Substitutions in a minibinder against a DUF7740 domain-containing protein

Target, a DUF7740 domain-containing protein or one domain of it: MKNEAEAFMSALTTLKLCWAIHKSNEAVRKCAGLLKRKFKEHLAYEAMRKIEGSSNPMLVITLAEWELGK

Starting minibinder, 91 residues: MDEKKILKLARKIVKIDRKELKKMKGIGKSRRKAISNVIDLLEFFINDGGDTPEQIAEFIEATSPQLKSLGMPEKILKKVDKILEEIIKLL

Here is the predicted structure of the unmutated complex.
């Protein structure tokens, strides 16, 4: 996700805000589903799809941030 | 009653942000996409997300620093902030 990296990091931040405001995994999954459609690069799209489909989307978000921070 | 006015003001914020994004040149594709994503989520919460007026106001307030760091002009951020103050008064 080289060309979309800043947008992807921003999206993860926004999803954490969605959790903070709604306290709902379903809200985070719905937002991730909307955001995945904004990404053209496969890694960014698949990362959002993973969040959208997860029973623990905040864990997936945390792991994604870890991978990008390496 | 007051909810209808709050939603109208929130939609005005969406319109202001989108109009400014169209004018912004040289910010790069990734930053443009980042700003667009925030705007699109706000519109989703207003129209489809089932959010309360309080949650909508909280989202607008919480994303303002993010929009600033992505390059949204201070003049626009101040304009949006005045509308947000009106929303908060109606809560």
């Amino acid at each position: 996700m080289k060309n979309e990296a800043e947008a992807f990091m921003s999206a993860l931040t926004t999803l954490k805000l969605c959790w903070a405001i709604h306290k709902s995994n379903e809200a985070v999954r719905k937002c991730a589903g909307l955001l995945k459609r904004k990404f053209k690069e496969h890694l960014a799209y698949e990362a959002m799809r993973k969040i959208e489909g997860s029973s623990n989307p905040m864990l997936v978000i945390t792991l994604a941030e870890w991978e990008l921070g390496k | 009653m007051d909810e209808k006015k709050i939603l109208k003001l929130a939609r005005k914020i969406v319109k202001i942000d989108r109009k400014e994004l169209k004018k912004m040149k040289g910010i790069g594709k990734s930053r443009r996409k980042a700003i667009s994503n925030v705007i699109d989520l706000l519109e989703f919460f207003i129209n489809d997300g089932g959010d309360t007026p309080e949650q909508i106001a909280e989202f607008i307030e919480a994303t303002s620093p993010q929009l600033k760091s992505l390059g949204m002009p201070e003049k626009i951020l101040k304009k949006v902030d005045k509308i947000l103050e009106e929303i908060i008064k109606l809560l």

The site is mostly helical. Target L17, C18, I21, C31, L34 and L35 form a nonpolar surface, bordered by polar S10, T13, T14 and H22 and charged E4, E6, K30 and K38. The binder covers it mainly with its second and third helices. All structures and binding effects here come from a model, and none is an experimental result.

Each variant is made from, and compared with, the incumbent, meaning the best design so far. Substitutions are always in the binder.

Q55L+Q66T changes two glutamines in helix 3. Q55 rests against target I21, while Q66 hydrogen bonds to target S10, including its backbone, and T14. The variant is predicted to bind far worse. The model cannot place it reliably, so there are no new contacts to interpret. Threonine may be too short to keep the Q66 bonds, but the two substitutions cannot be separated here.

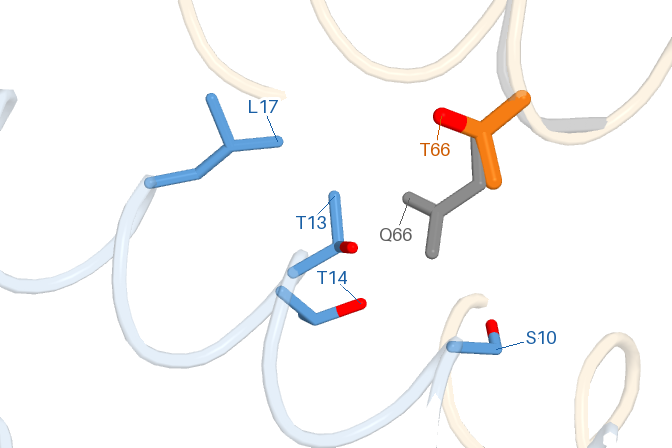
Q66T overlaid on the incumbent's pose near target S10, T13, T14 and L17, with the old side chain gray, the new one orange and target residues blue. The close-ups each come from a single predicted structure, whose polar contacts are dashed; the discussion ignores those that don't recur across predictions.

S30L+N37G alters helix 2, where S30 hydrogen bonds to the backbone of target E6 and A7, and N37 lies against target L35 and K38. The result is a large predicted loss. L30 meets target E4, F39 and H42 instead, G37 hardly reaches the old partners, and binder K33 loses its salt bridge to target E4. The contacts gained apparently do not make up for lost polar bonds and packing.

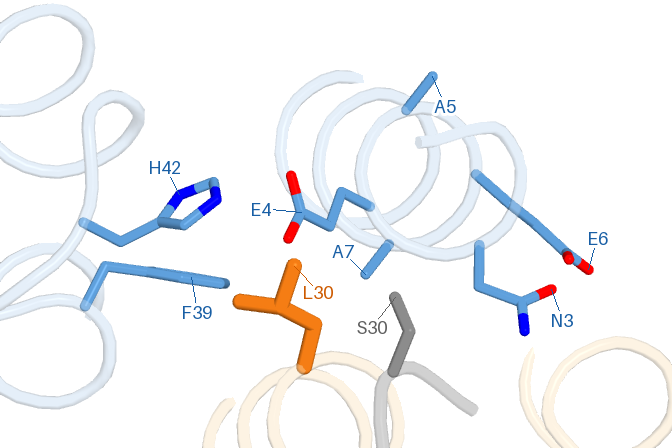
S30L beside target N3 through A7, F39 and H42.

S30L+N37V replaces the same backbone-binding serine, with valine now taking the asparagine's place by target L35 and K38. This pair is computed to be strongly unfavorable, and no dependable bound arrangement emerges. The shared leucine is a plausible cause, although neither pair isolates it.

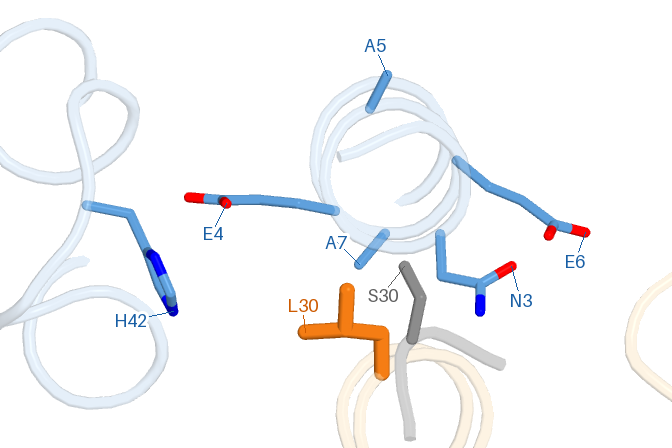
S30L with target N3 through A7 and H42.

N37E changes only the asparagine that meets target L35 and K38. By the model, the variant is much less likely to bind, and the starting design remains the incumbent. Glutamate might seem a natural partner for the lysine, but the pose is too uncertain to show what it does. A longer, charged side chain may fit poorly beside target L35.

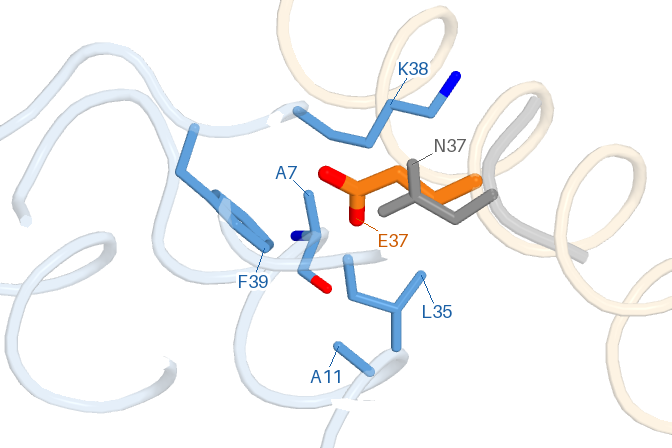
N37E overlaid on the incumbent's pose, with target A7, A11, L35, K38 and F39.

D51A trims a loop aspartate that touches and hydrogen bonds to target H22. The variant is predicted to bind better and becomes the incumbent. A51 only grazes the histidine, which binder Q55 now contacts. Perhaps the hydrogen bond does not repay the cost of partly withdrawing a carboxylate from water.

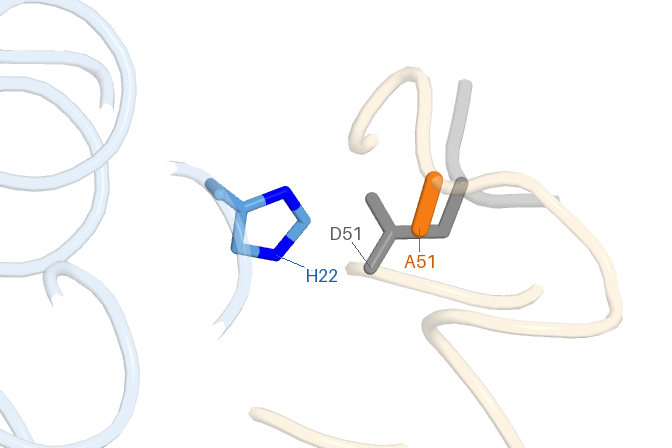
D51A next to target H22.

G28S+L41V replaces a loop glycine with no lasting target contact and a helix 2 leucine lying against target T14, C31 and L35. The pair is computed to be favorable, and both substitutions carry forward. S28 brushes target E6, and V41 keeps target T14 and L35. Binder F44 also gains target K30, and binder Q66 gains target T13. The smaller valine may let its neighbors settle closer, though either substitution could account for the gain.

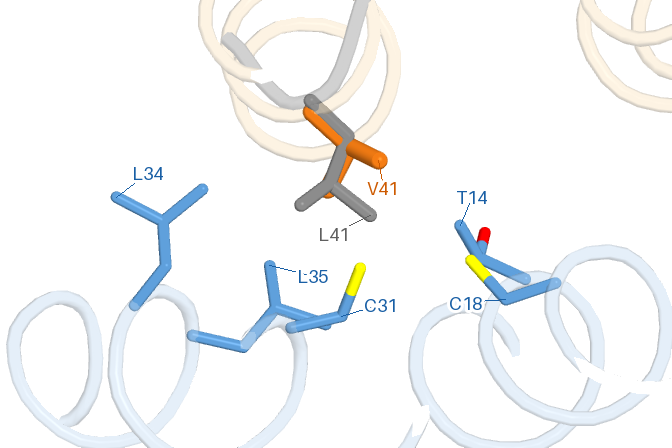
L41V among target T14, C18, C31, L34 and L35.

L70G removes a helix 3 side chain that leans on target E6. A predicted loss follows. G70 makes no consistent target contact, and glycine's flexibility may also weaken the helix.

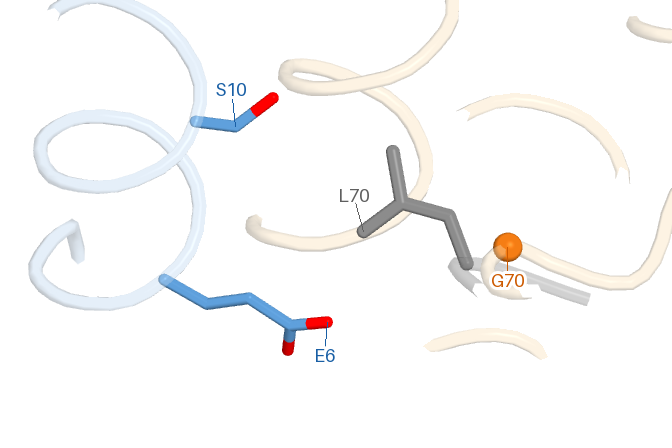
L70G near target E6 and S10.

S30Y puts an aromatic ring in place of the serine bonded to the backbone of target E6 and A7. Binding is predicted to be far worse. Y30 reaches target N3 and E4, hydrogen bonding to the N3 backbone, while binder A34 and L70 lose target A7 and E6 respectively. Serine probably suits the start of this target helix because it can bond to the backbone at close range, where a bulky residue would displace neighboring contacts.

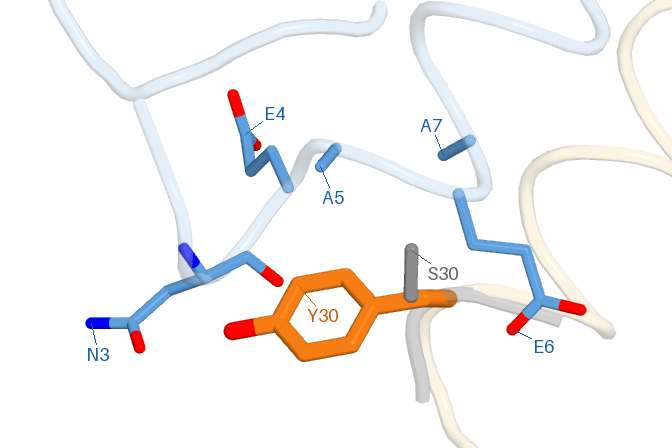
S30Y alongside target N3 through A7.

F44E exchanges a helix 2 ring, which covers target K30 and L34, for an acid. The substitution is computed to be highly unfavorable. E44 forms a salt bridge with target K30 and still touches L34, which suggests that broad nonpolar coverage is worth more here than a charge pair.

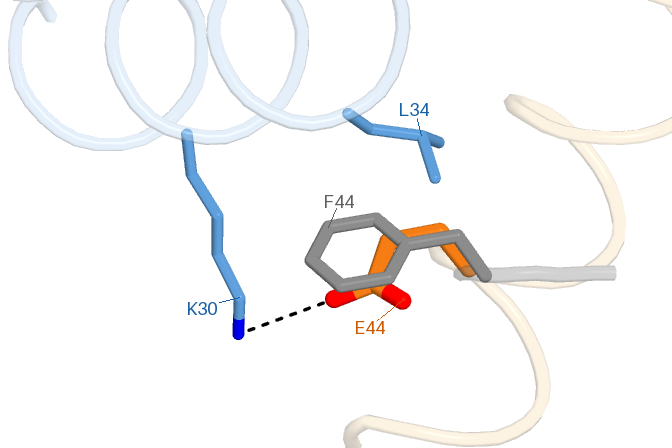
F44E with target K30 and L34.

E58I replaces a helix 3 glutamate that lies against target I21. The model makes this variant much less likely to bind. I58 still touches that isoleucine, and binder Q66 loses target T13. These modest contact changes do not explain so large an effect.

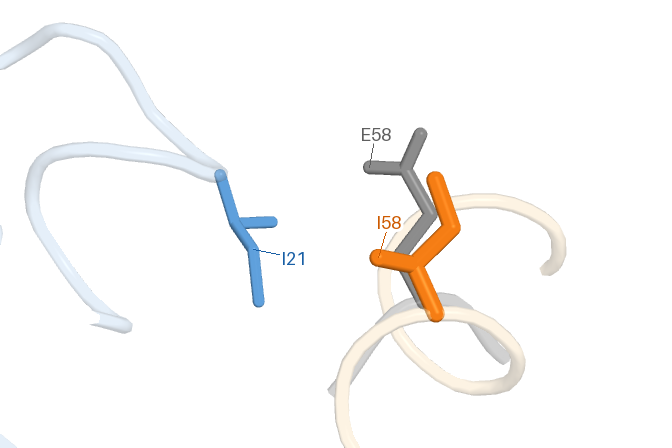
E58I beside target I21.

S36D adds a charge at a helix 2 position with no regular target partner. Predicted binding is essentially unchanged, and the incumbent keeps its serine. D36 does form a salt bridge with target K38, but binder D40 pairs with that lysine in the starting design, so another acid may add little.

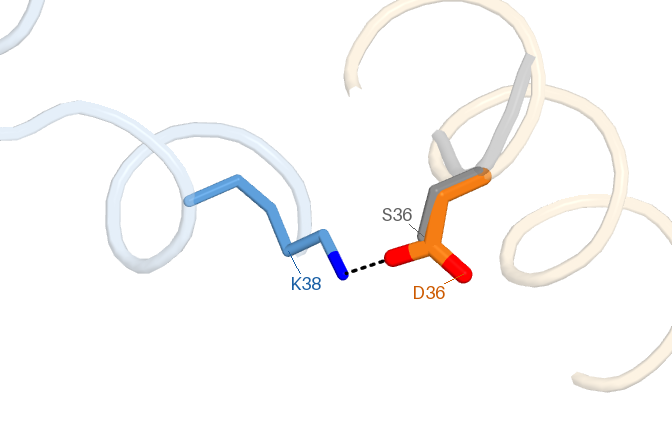
S36D next to target K38.

F45I changes the helix 2 ring that sits against target C18, H22 and C31. The predicted loss is large. I45 retains only target H22, and binder Q55 loses that histidine. Although binder S36 and F44 gain contacts with target K38 and C31 respectively, isoleucine seems too short to fill the ring's space.

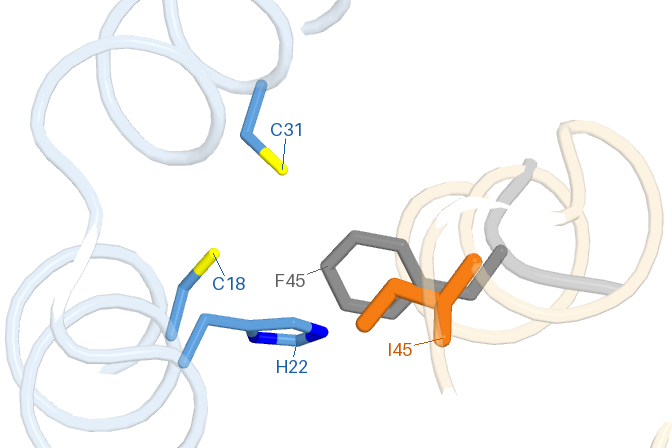
F45I among target C18, H22 and C31.

A34G takes away the methyl group through which helix 2 meets target A7. The variant is predicted to bind much worse. G34 only skims target A7 and S10, and binder L70 loses target E6. Alanine likely provides both a close fit and a steadier helix.

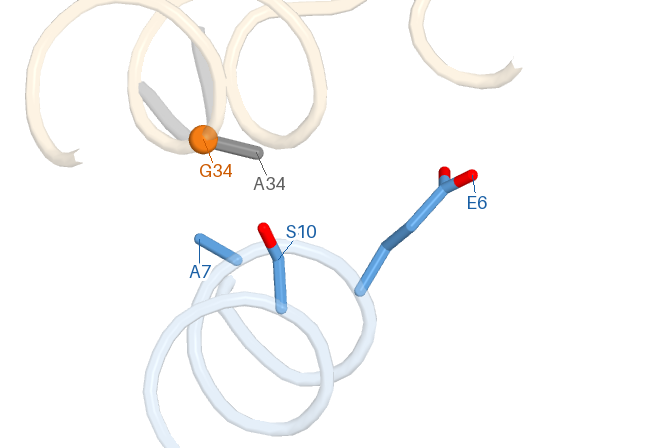
A34G near target E6, A7 and S10.

Q55I replaces the glutamine that now contacts both target I21 and H22. It is computed to be unfavorable. I55 keeps both partners, while binder Q66 loses target T13. The contacts offer little explanation, though a flexible polar side chain may suit this edge better than a branched nonpolar one.

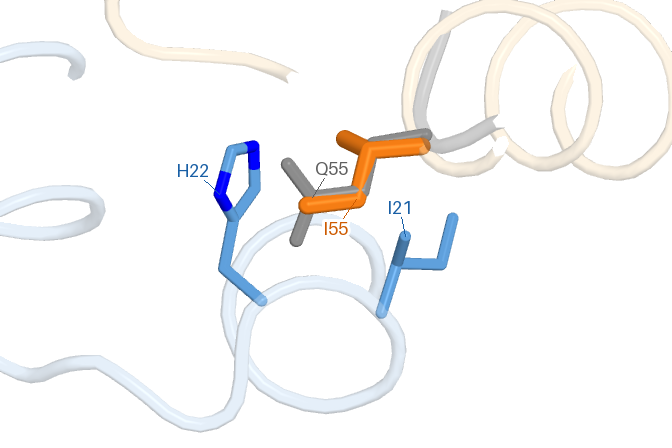
Q55I with target I21 and H22.

Q66M swaps the glutamine that hydrogen bonds to target S10 and T14, and touches T13, for a nonpolar residue of similar length. By the model, binding becomes far less likely. M66 reaches target S10 and T13 but makes none of the hydrogen bonds. This points to the amide as the important feature, consistent with the earlier variant containing Q66T.

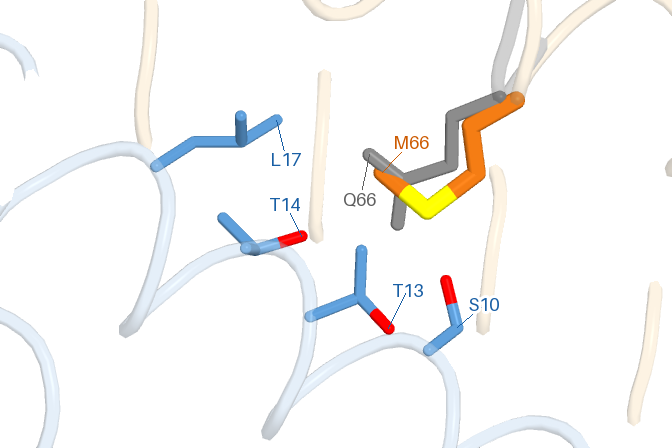
Q66M beside target S10, T13, T14 and L17.

G49L adds a side chain to a loop glycine that has no persistent contact with the target. It brings a predicted gain and is carried forward. L49 lies against target A27 and K30, and its backbone hydrogen bonds to target H22. Nearby, binder F44 takes over target C31 from F45, Q55 trades target H22 for a bond to the target I21 backbone, and F59 moves from target T14 to L17. The likely benefit is wider coverage at this end of the site, possibly helped by those shifts.

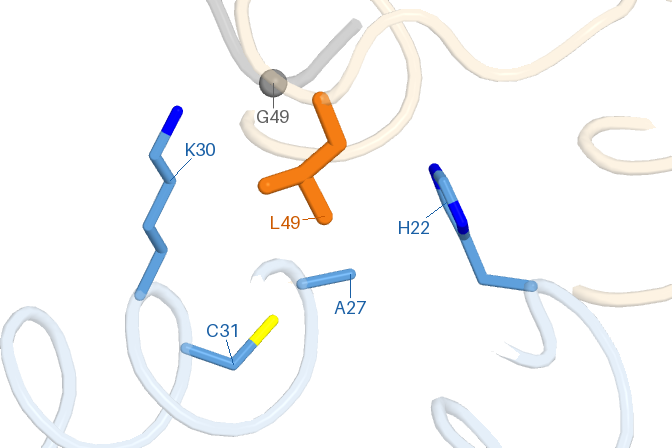
G49L with target H22, A27, K30 and C31.

The best design overall is G28S+L41V+G49L+D51A. It is predicted to bind far better than the start, and its interface is modelled with confidence.

Final sequence: MDEKKILKLARKIVKIDRKELKKMKGISKSRRKAISNVIDVLEFFINDLGATPEQIAEFIEATSPQLKSLGMPEKILKKVDKILEEIIKLL

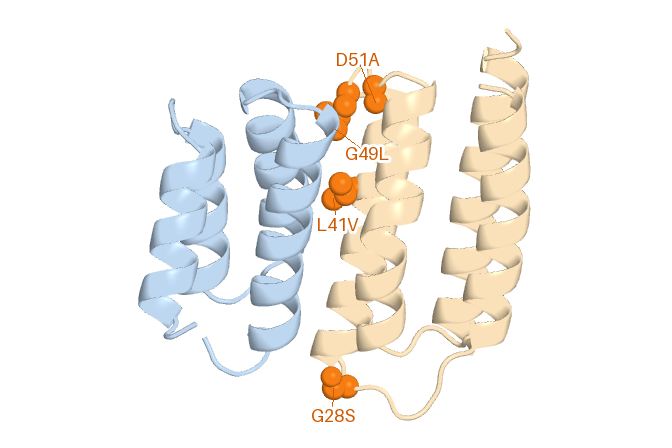
The final complex, with the target pale blue, the binder pale orange and side chains that differ from the start as orange spheres.

The predictions favor a binder that combines closely fitted hydrogen bonds with nonpolar coverage. The polar anchors are a small hydroxyl residue at position 30, against the backbone of target E6 and A7, and glutamine at 66, against target S10 and T14. Alanine suits position 34 beside target A7, and asparagine suits 37 beside target L35 and K38. Phenylalanine is preferred at 44, over target K30, C31 and L34, and at 45, against target C18, I21 and H22. Binder R31, K33 and D40 form salt bridges with target E6, E4 and K38 respectively, although no variant tests them directly.

Near target H22, the predictions favor leucine at binder position 49 and alanine over aspartate at 51. S28 and V41 are supported only as a pair. Changes to avoid are bulk at 30, glycine at 34 or 70, glutamate at 37 or 44, isoleucine at 45, 55 or 58, and loss of the amide at 66. Neither an extra salt bridge nor a more hydrophobic side chain is enough by itself to improve predicted binding to this target.